# Around V31: Designing a Binder for a LuxR-Type Domain

V31 is the residue to find first. It sits with V32 and S33 on a loop of the target, a small greasy step among charged helices. R9 and E10 lie on one helix, E29 and L30 lead into the loop, and R35, T36, H40, R43 and K47 follow it. The target is the HTH luxR-type domain-containing protein from Raineyella sp.; domains of this family typically bind DNA.

Target sequence: MAVAGLSPRENDVYRRLLEGHSNKAIAEELVVSPRTVEGHVQRILAKLGLGSRAEVPAWHRDHVAVRPDAG

The binder is an 81-residue minibinder. Its helix 1 and helix 2 both face this site.

Starting design: SIAASLVEFTKLGDRLRDELTARGVTDPAALDAFDGRVWEMHDELRAELIAARSEEERRRLVAEQVARLRRLYEEFLAAGQ

Predicted starting complex, target first:
Amino acid sequence: MAVAGLSPRENDVYRRLLEGHSNKAIAEELVVSPRTVEGHVQRILAKLGLGSRAEVPAWHRDHVAVRPDAG
Amino acid sequence: SIAASLVEFTKLGDRLRDELTARGVTDPAALDAFDGRVWEMHDELRAELIAARSEEERRRLVAEQVARLRRLYEEFLAAGQ
Repeated sequence: MAVAGLSPRENDVYRRLLEGHSNKAIAEELVVSPRTVEGHVQRILAKLGLGSRAEVPAWHRDHVAVRPDAG
Repeated sequence: SIAASLVEFTKLGDRLRDELTARGVTDPAALDAFDGRVWEMHDELRAELIAARSEEERRRLVAEQVARLRRLYEEFLAAGQ
């Protein structure tokens, strides 16, 4: 699942955010420091206009689910 | 280990980012660009470490990528002065 406007790296992090993974869990999976994940999460939130990661699942349903072919 | 080296690489990137801000490079766009470049270098290093055939080669690859990261830091520092 790819979100327009996010880089491939940002989409990797975005998918984990949808799954409810913590920054620490994401860092372990992508083999980066937790600080690196935090920076990417903040960039993703800014690009989507969101104030917190808790808003990501609802944003996904409203913007990506509206865009899928199977409506 | 390969994982330990990759994590340490990103920790250095984080430290150098903090040093940029401490030395006056505070433009959000510049810092975002720096972060993106570090992530690209991490991806490249990961692929190289997986392909490497010896611990000596892995050490050399890490040292080379660290040197590139430090040069990147110097470039961003100079551009932000």

At the start, the binder's L6 and V7 rest on the target's V31, T10 and H42 reach the loop, and W39 spreads over R9, L30, V32, T36 and H40. Acids complete the interface: D14 bonds with S33 and T36, D18 pairs with R35, D32 with R43, and E40 with R9. Every structure and every outcome here is computed from modelled interfaces; nothing has been measured.

## The S33 Loop and the R9 Corner

Trial 1

Problem: T10S on helix 1 and E40D on helix 2 each trim a side chain while keeping its chemistry. Does the pair help?

Solution: The double change is a better predicted binder and becomes the incumbent. S10 still touches the target's V32 and hydrogen-bonds to the backbone of S33, and D40 keeps the salt bridge with R9 that E40 made. The listed contacts are the same before and after, so they don't explain the gain, nor which change brings it.

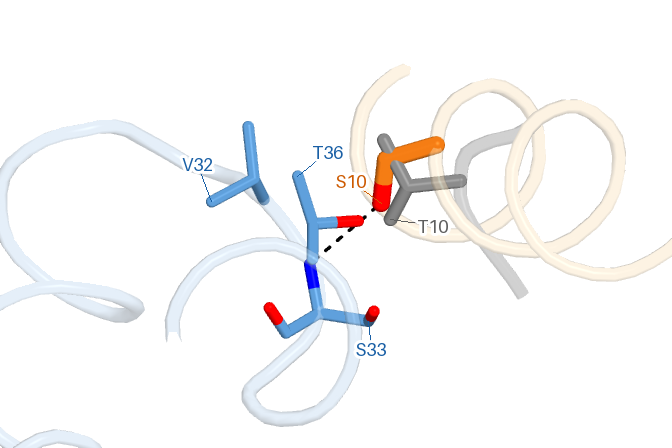
T10S in close-up, with the old side chain gray, the new one orange and the target's V32, S33 and T36 blue. Each close-up shows one of several predicted models, with close polar atoms joined by dashes; the text follows the consensus of the predictions, so the two can differ.

Trial 2

Problem: L6H/R17K/D40T/D43N alters two positions on each helix. What happens when all four change together?

Solution: The variant is predicted to bind far more weakly, and the incumbent stays. L6 had rested on the target's V31, while D40 and D43 both paired with R9; R17 sat near R43, a like charge. The new contacts can't be read reliably. Losing two acids opposite an arginine is a likely part of the cost, but the four changes can't be separated.

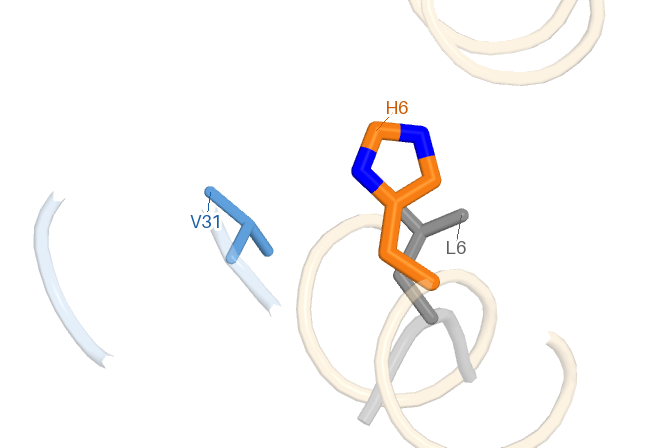
L6H in close-up, with the target's V31.

## The R43 and K47 Patch

Trial 3

Problem: D32T, on helix 2, swaps an acid for a small, neutral, polar side chain. Is the charge needed?

Solution: This single change makes a poorer predicted binder, so D32 stays in the incumbent. D32 packs against the target's R43 and forms salt bridges with both R43 and K47; T32 holds no lasting contact with the target. W39 also loses its touch on V32. The likely reason is simple: threonine has no negative charge to offer two basic residues.

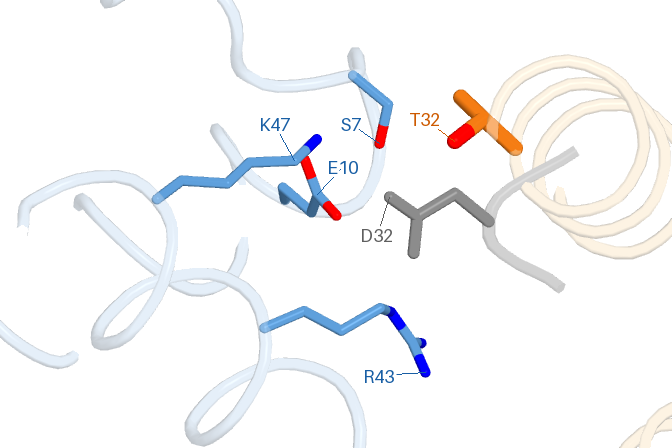
D32T in close-up, with the target's S7, E10, R43 and K47.

## The V31 and V32 Step

Trial 4

Problem: V7D/D40E/H42M puts an acid on helix 1, restores a longer acid at 40, and replaces a histidine with a greasy side chain. How does the set fare?

Solution: Much worse: it is a far poorer predicted binder, and the incumbent is kept. V7 had packed on the target's V31, D40 had paired with R9, and H42 had bonded to the backbone of V31 while covering V32. None of the replacements settles into a dependable modelled position. An acid facing a valine is a plausible liability, though the trial doesn't isolate it.

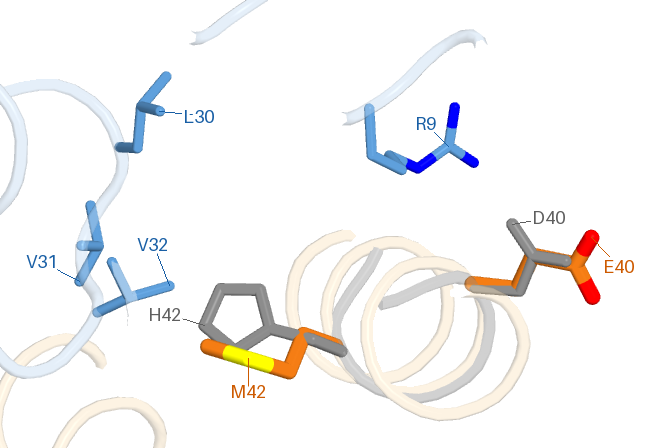
H42M and D40E laid onto the earlier design's pose, with the target's R9, L30, V31 and V32.

Trial 5

Problem: L6F keeps helix 1 greasy at this position but adds a bulky aromatic ring. Is bigger better?

Solution: The lone change is predicted to bind far more weakly, and L6 remains. Leucine had packed on the target's V31; where the phenylalanine goes is uncertain in the model. Since both side chains are hydrophobic, the ring's size or shape is the likelier problem.

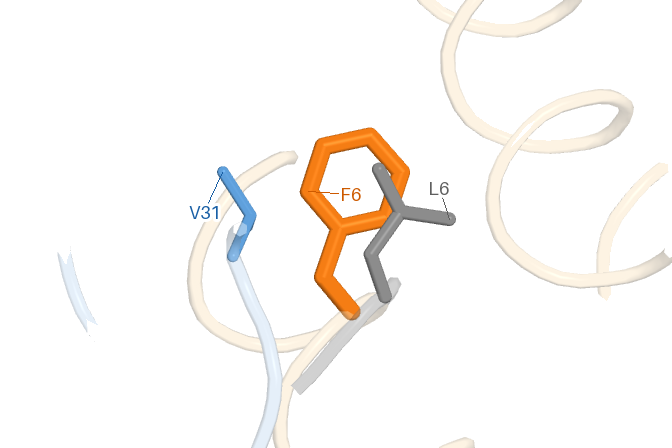
L6F in close-up, with the target's V31.

## From R43 to the T36 Helix

Trial 6

Problem: D32L/D43Q/R46Y removes three charges from helix 2. Can greasy and neutral polar groups stand in?

Solution: The trio is a poorer predicted binder, and the incumbent holds. D32 had paired with the target's R43 and K47, and D43 with R9, while R46 only grazed E29, L30 and V31. The new contacts are too uncertain to interpret. Two lost negative charges facing basic residues probably matter, but the share of each change is unknown.

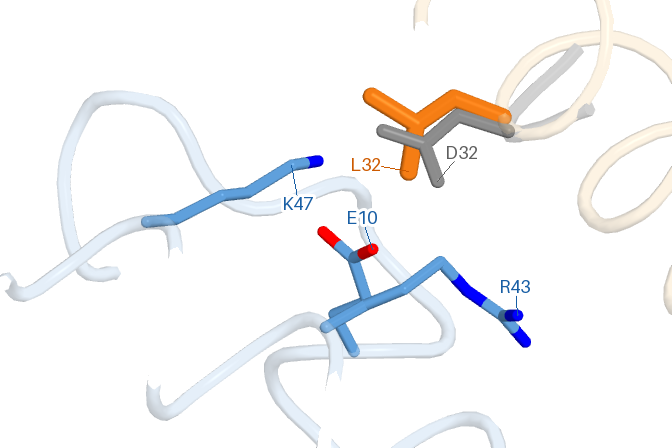
D32L laid onto the earlier design's pose, with the target's E10, R43 and K47.

Trial 7

Problem: D14Q on helix 1 removes a charge, while D35E on helix 2 only lengthens an acid. Does the interface accept both?

Solution: The pair is predicted to bind more weakly, and it is dropped. D14 had hydrogen-bonded to S33 and T36 and packed on R35, all on the target, and D35 had paired with R43. The variant's contacts are not modelled with confidence. Glutamine's missing charge near R35 may contribute, yet the longer acid at 35 can't be cleared of blame.

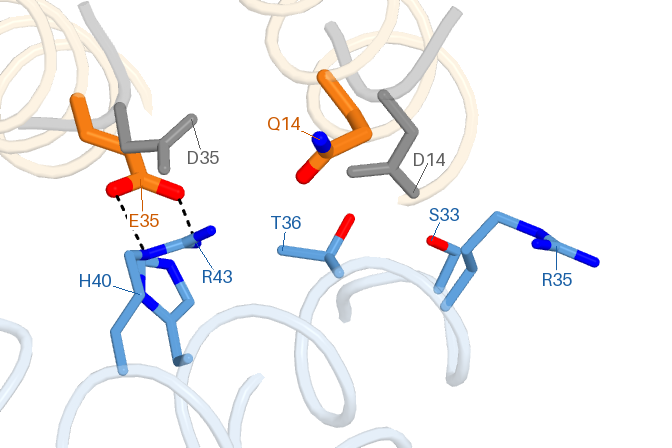
D14Q and D35E in close-up, with the target's S33, R35, T36, H40 and R43.

## The Loop Edge and the Second Helix

Trial 8

Problem: A3E, near the start of helix 1, replaces a tiny side chain with a long acid. Does the extra reach pay?

Solution: It makes almost no difference to predicted binding, so the incumbent stays as it is. A3 makes only slight contact with the target's V31, whereas E3 packs against it. A charged side chain probably gains little from a hydrophobic neighbor, even when it touches more of it.

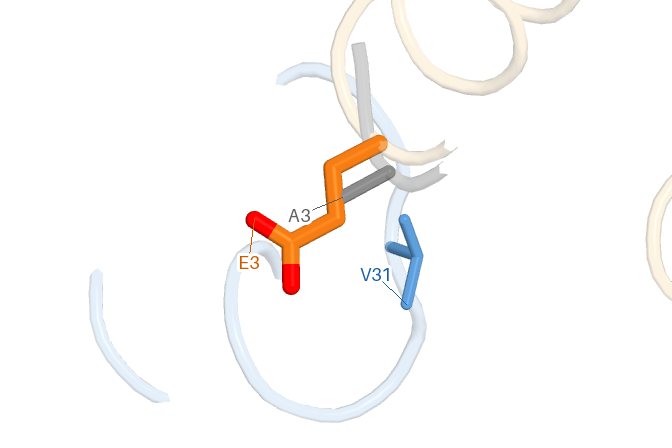
A3E in close-up, with the target's V31.

Trial 9

Problem: G36D/M41L/E48A makes three changes along helix 2, one of them adding an acid where there was no side chain. What does the set do?

Solution: It is a better predicted binder and becomes the new incumbent. G36 had no steady contact, and D36 forms a salt bridge with the target's R43. Positions 41 and 48 show no lasting contact before or after. The new charge pairing is the only visible explanation, though the other two changes could still contribute.

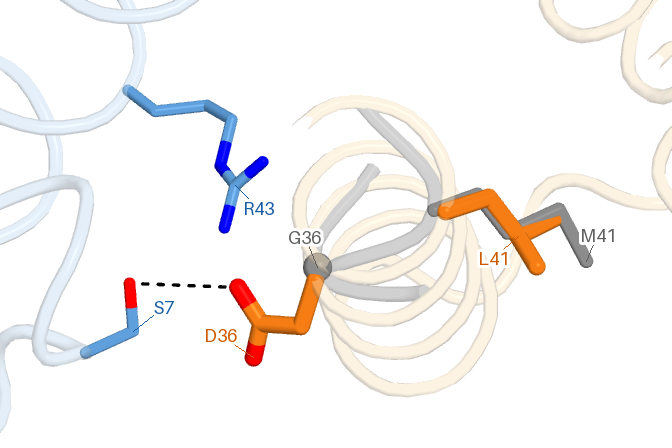
G36D and M41L in close-up, with the target's S7 and R43.

Trial 10

Problem: D18E/D36G/H42I lengthens an acid on helix 1, returns 36 to glycine, and makes 42 greasy. Can the design absorb this?

Solution: No; predicted binding is far weaker, and the incumbent survives. D18 had paired with the target's R35, D36 with R43, and H42 had bonded to the backbone of V31 and packed on V32. The replacements have no trustworthy placement. Isoleucine can't hydrogen-bond through its side chain, which may account for some of the loss.

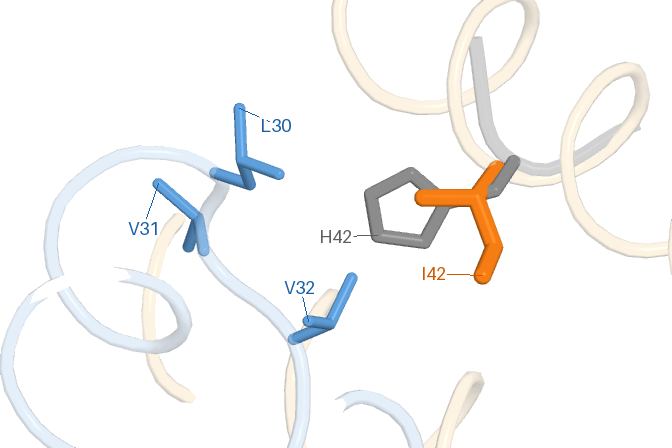
H42I in close-up, with the target's L30, V31 and V32.

## The R9 and H40 Surface

Trial 11

Problem: W39D, mid-helix 2, trades the largest aromatic side chain for a small acid. Is the broad contact worth more than a charge?

Solution: The acid is a better predicted binder, and D39 joins the incumbent. W39 had covered the target's R9, L30, V32, T36 and H40. D39 touches less, but it forms a salt bridge with R9 and a hydrogen bond with H40, and the binder's H42 gains a hydrogen bond to R9. A negative charge likely suits this basic spot better than a large ring.

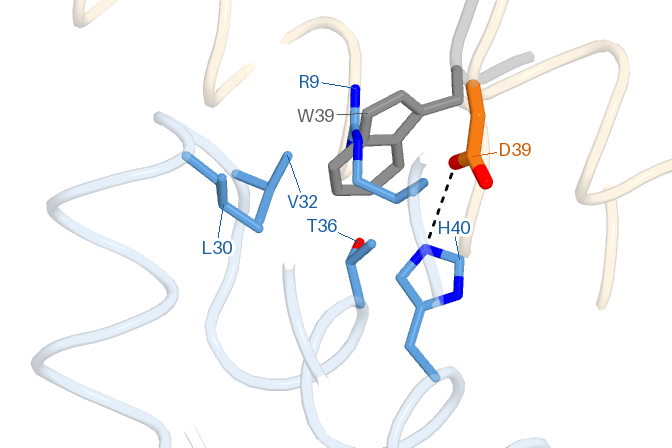
W39D in close-up, with the target's R9, L30, V32, T36 and H40.

Trial 12

Problem: S10T/D35G restores the methyl group at 10 and strips the side chain from 35. Where does the balance fall?

Solution: Predicted binding is about level, so the incumbent is unchanged. T10 keeps the contacts S10 made with the target's V32 and S33 and adds T36. G35 gives up the salt bridge D35 had with R43. Elsewhere V7 gains contact with V32 as H42 loses it. Gains and losses may cancel, but the trial can't show that.

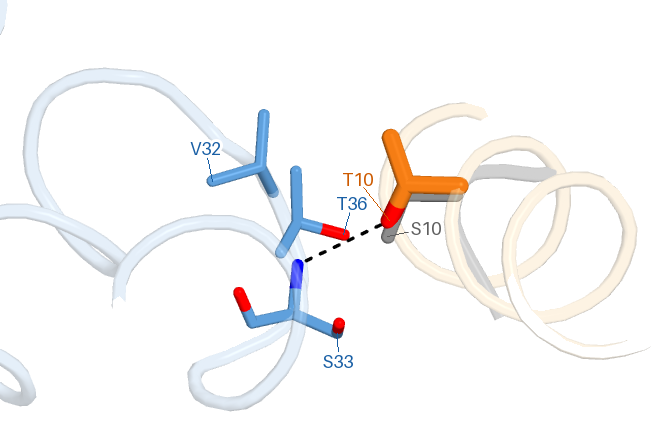
S10T in close-up, with the target's V32, S33 and T36.

Trial 13

Problem: D32E/D36S/D39W lengthens one acid, removes another, and brings back the tryptophan. Does the older aromatic contact work in this setting?

Solution: The triple change is a far poorer predicted binder, and the incumbent remains. E32 pairs with the target's K47 instead of R43 and sits near E10, a like charge. S36 loses D36's salt bridge with R43. W39 packs on R9, L30 and H40 but gives up D39's bonds with R9 and H40. Weaker charge pairing with the arginines is the likely theme, with no single culprit.

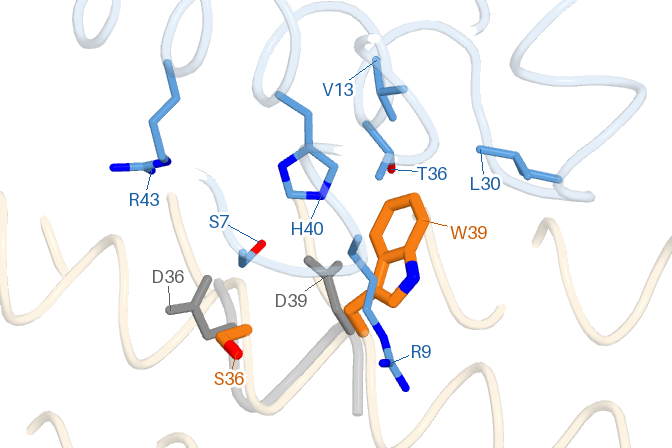
D39W and D36S in close-up, with the target's S7, R9, V13, L30, T36, H40 and R43.

Trial 14

Problem: D35R/D40A/D43I/R53G reverses one charge, removes two acids from helix 2, and trims a loop arginine. What does so much lost charge do?

Solution: The set is predicted to bind more tightly and becomes the incumbent. R35 packs on the target's H40 despite lying near R43, and I43 packs on R9 where D43 had made a salt bridge. A40 and G53 make no steady contact, like the residues they replace. V7 gains V32, and R46 bonds to the backbone of E29, yet D36 and D39 lose their salt bridges. These mixed contacts don't clearly explain the gain.

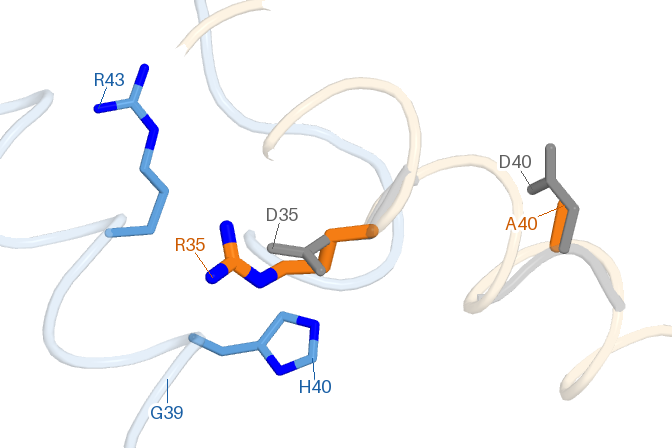
D35R and D40A in close-up, with the target's G39, H40 and R43.

## Helix 1 Against V31 and T36

Trial 15

Problem: L6I keeps the same atoms in a different, branched arrangement. Does the shape matter?

Solution: Isoleucine is a poorer predicted binder on its own, so L6 stays. Both side chains pack on the target's V31, and R46 even gains contact there. The contacts don't account for the drop; a less favorable side-chain shape is only a guess.

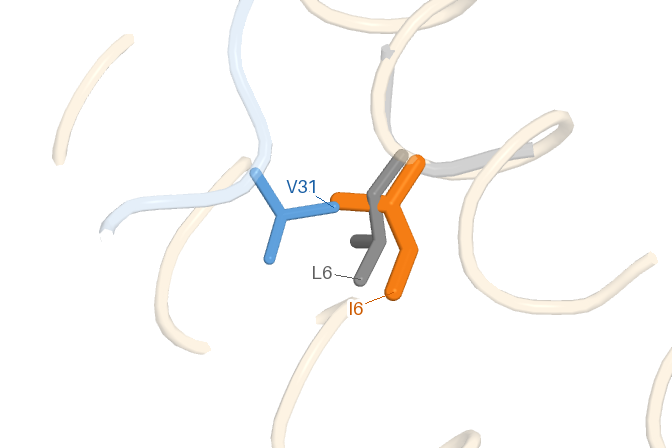
L6I in close-up, with the target's V31.

Trial 16

Problem: L6M/D14F/D36E/D39N changes two positions on each helix, removing two acids and lengthening a third. Does the interface hold?

Solution: It is a far poorer predicted binder, and the incumbent stands. L6 had packed on the target's V31, D14 had bonded with S33 and T36, and D39 had bonded with H40; D36 sat near E10. The new contacts can't be trusted. Phenylalanine can't replace D14's hydrogen bonds, a probable cost among several tangled ones.

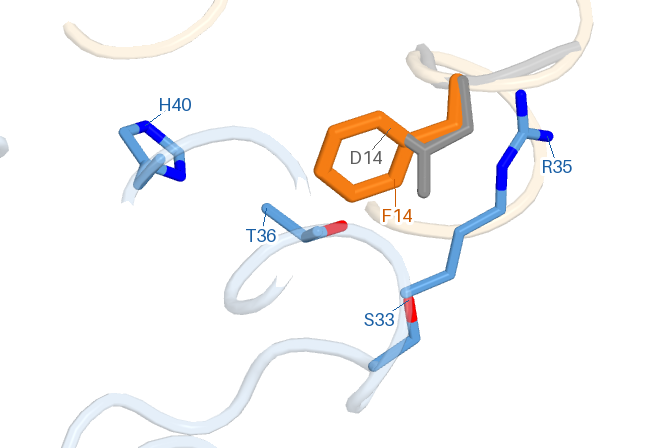
D14F laid onto the earlier design's pose, with the target's S33, R35, T36 and H40.

## The Whole Interface

The overall best is the incumbent set in trial 14, a far better predicted binder than the starting design.

Final design: SIAASLVEFSKLGDRLRDELTARGVTDPAALDAFRDRVDALHIELRAALIAAGSEEERRRLVAEQVARLRRLYEEFLAAGQ

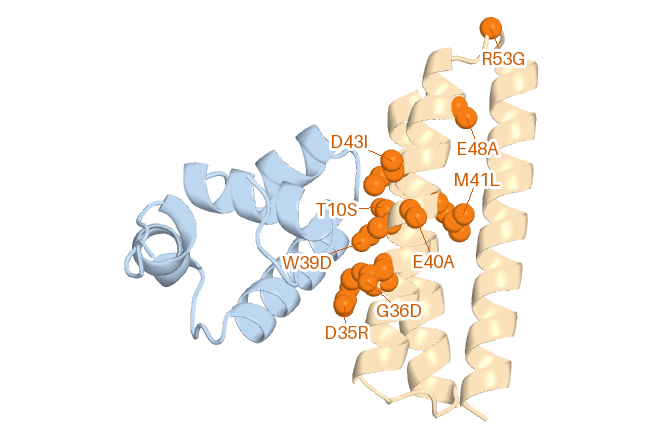
The whole final complex, with the target pale blue, the binder pale orange, and the side chains that differ from the start shown as orange spheres.

## What This Target Wants

The predictions favor a compact greasy contact at the V31 step. Leucine at 6 is the firmest lesson: phenylalanine and isoleucine each do worse alone, and histidine and methionine sit in losing sets. Valine at 7 fits the same surface; aspartate there was tried only in company. At 10, serine and threonine both reach V32 and S33, so a small hydroxyl side chain looks suitable.

Around the loop, the predictions favor keeping D14 for S33 and T36, D18 for R35, and H42 for V31 and V32, though every replacement was tested alongside others. On helix 2, an acid at 32 facing R43 has direct support from D32T. Aspartate at 39 beats tryptophan in a clean comparison, so broad aromatic cover over R9 and H40 is best avoided.

More acid is not always better, however. Arginine at 35, alanine at 40 and isoleucine at 43 all belong to a winning set, so those positions need not be negative. Aspartate at 36 arrived in a winning set too, but its salt bridge with R43 is gone from the final model, and its value remains unsettled.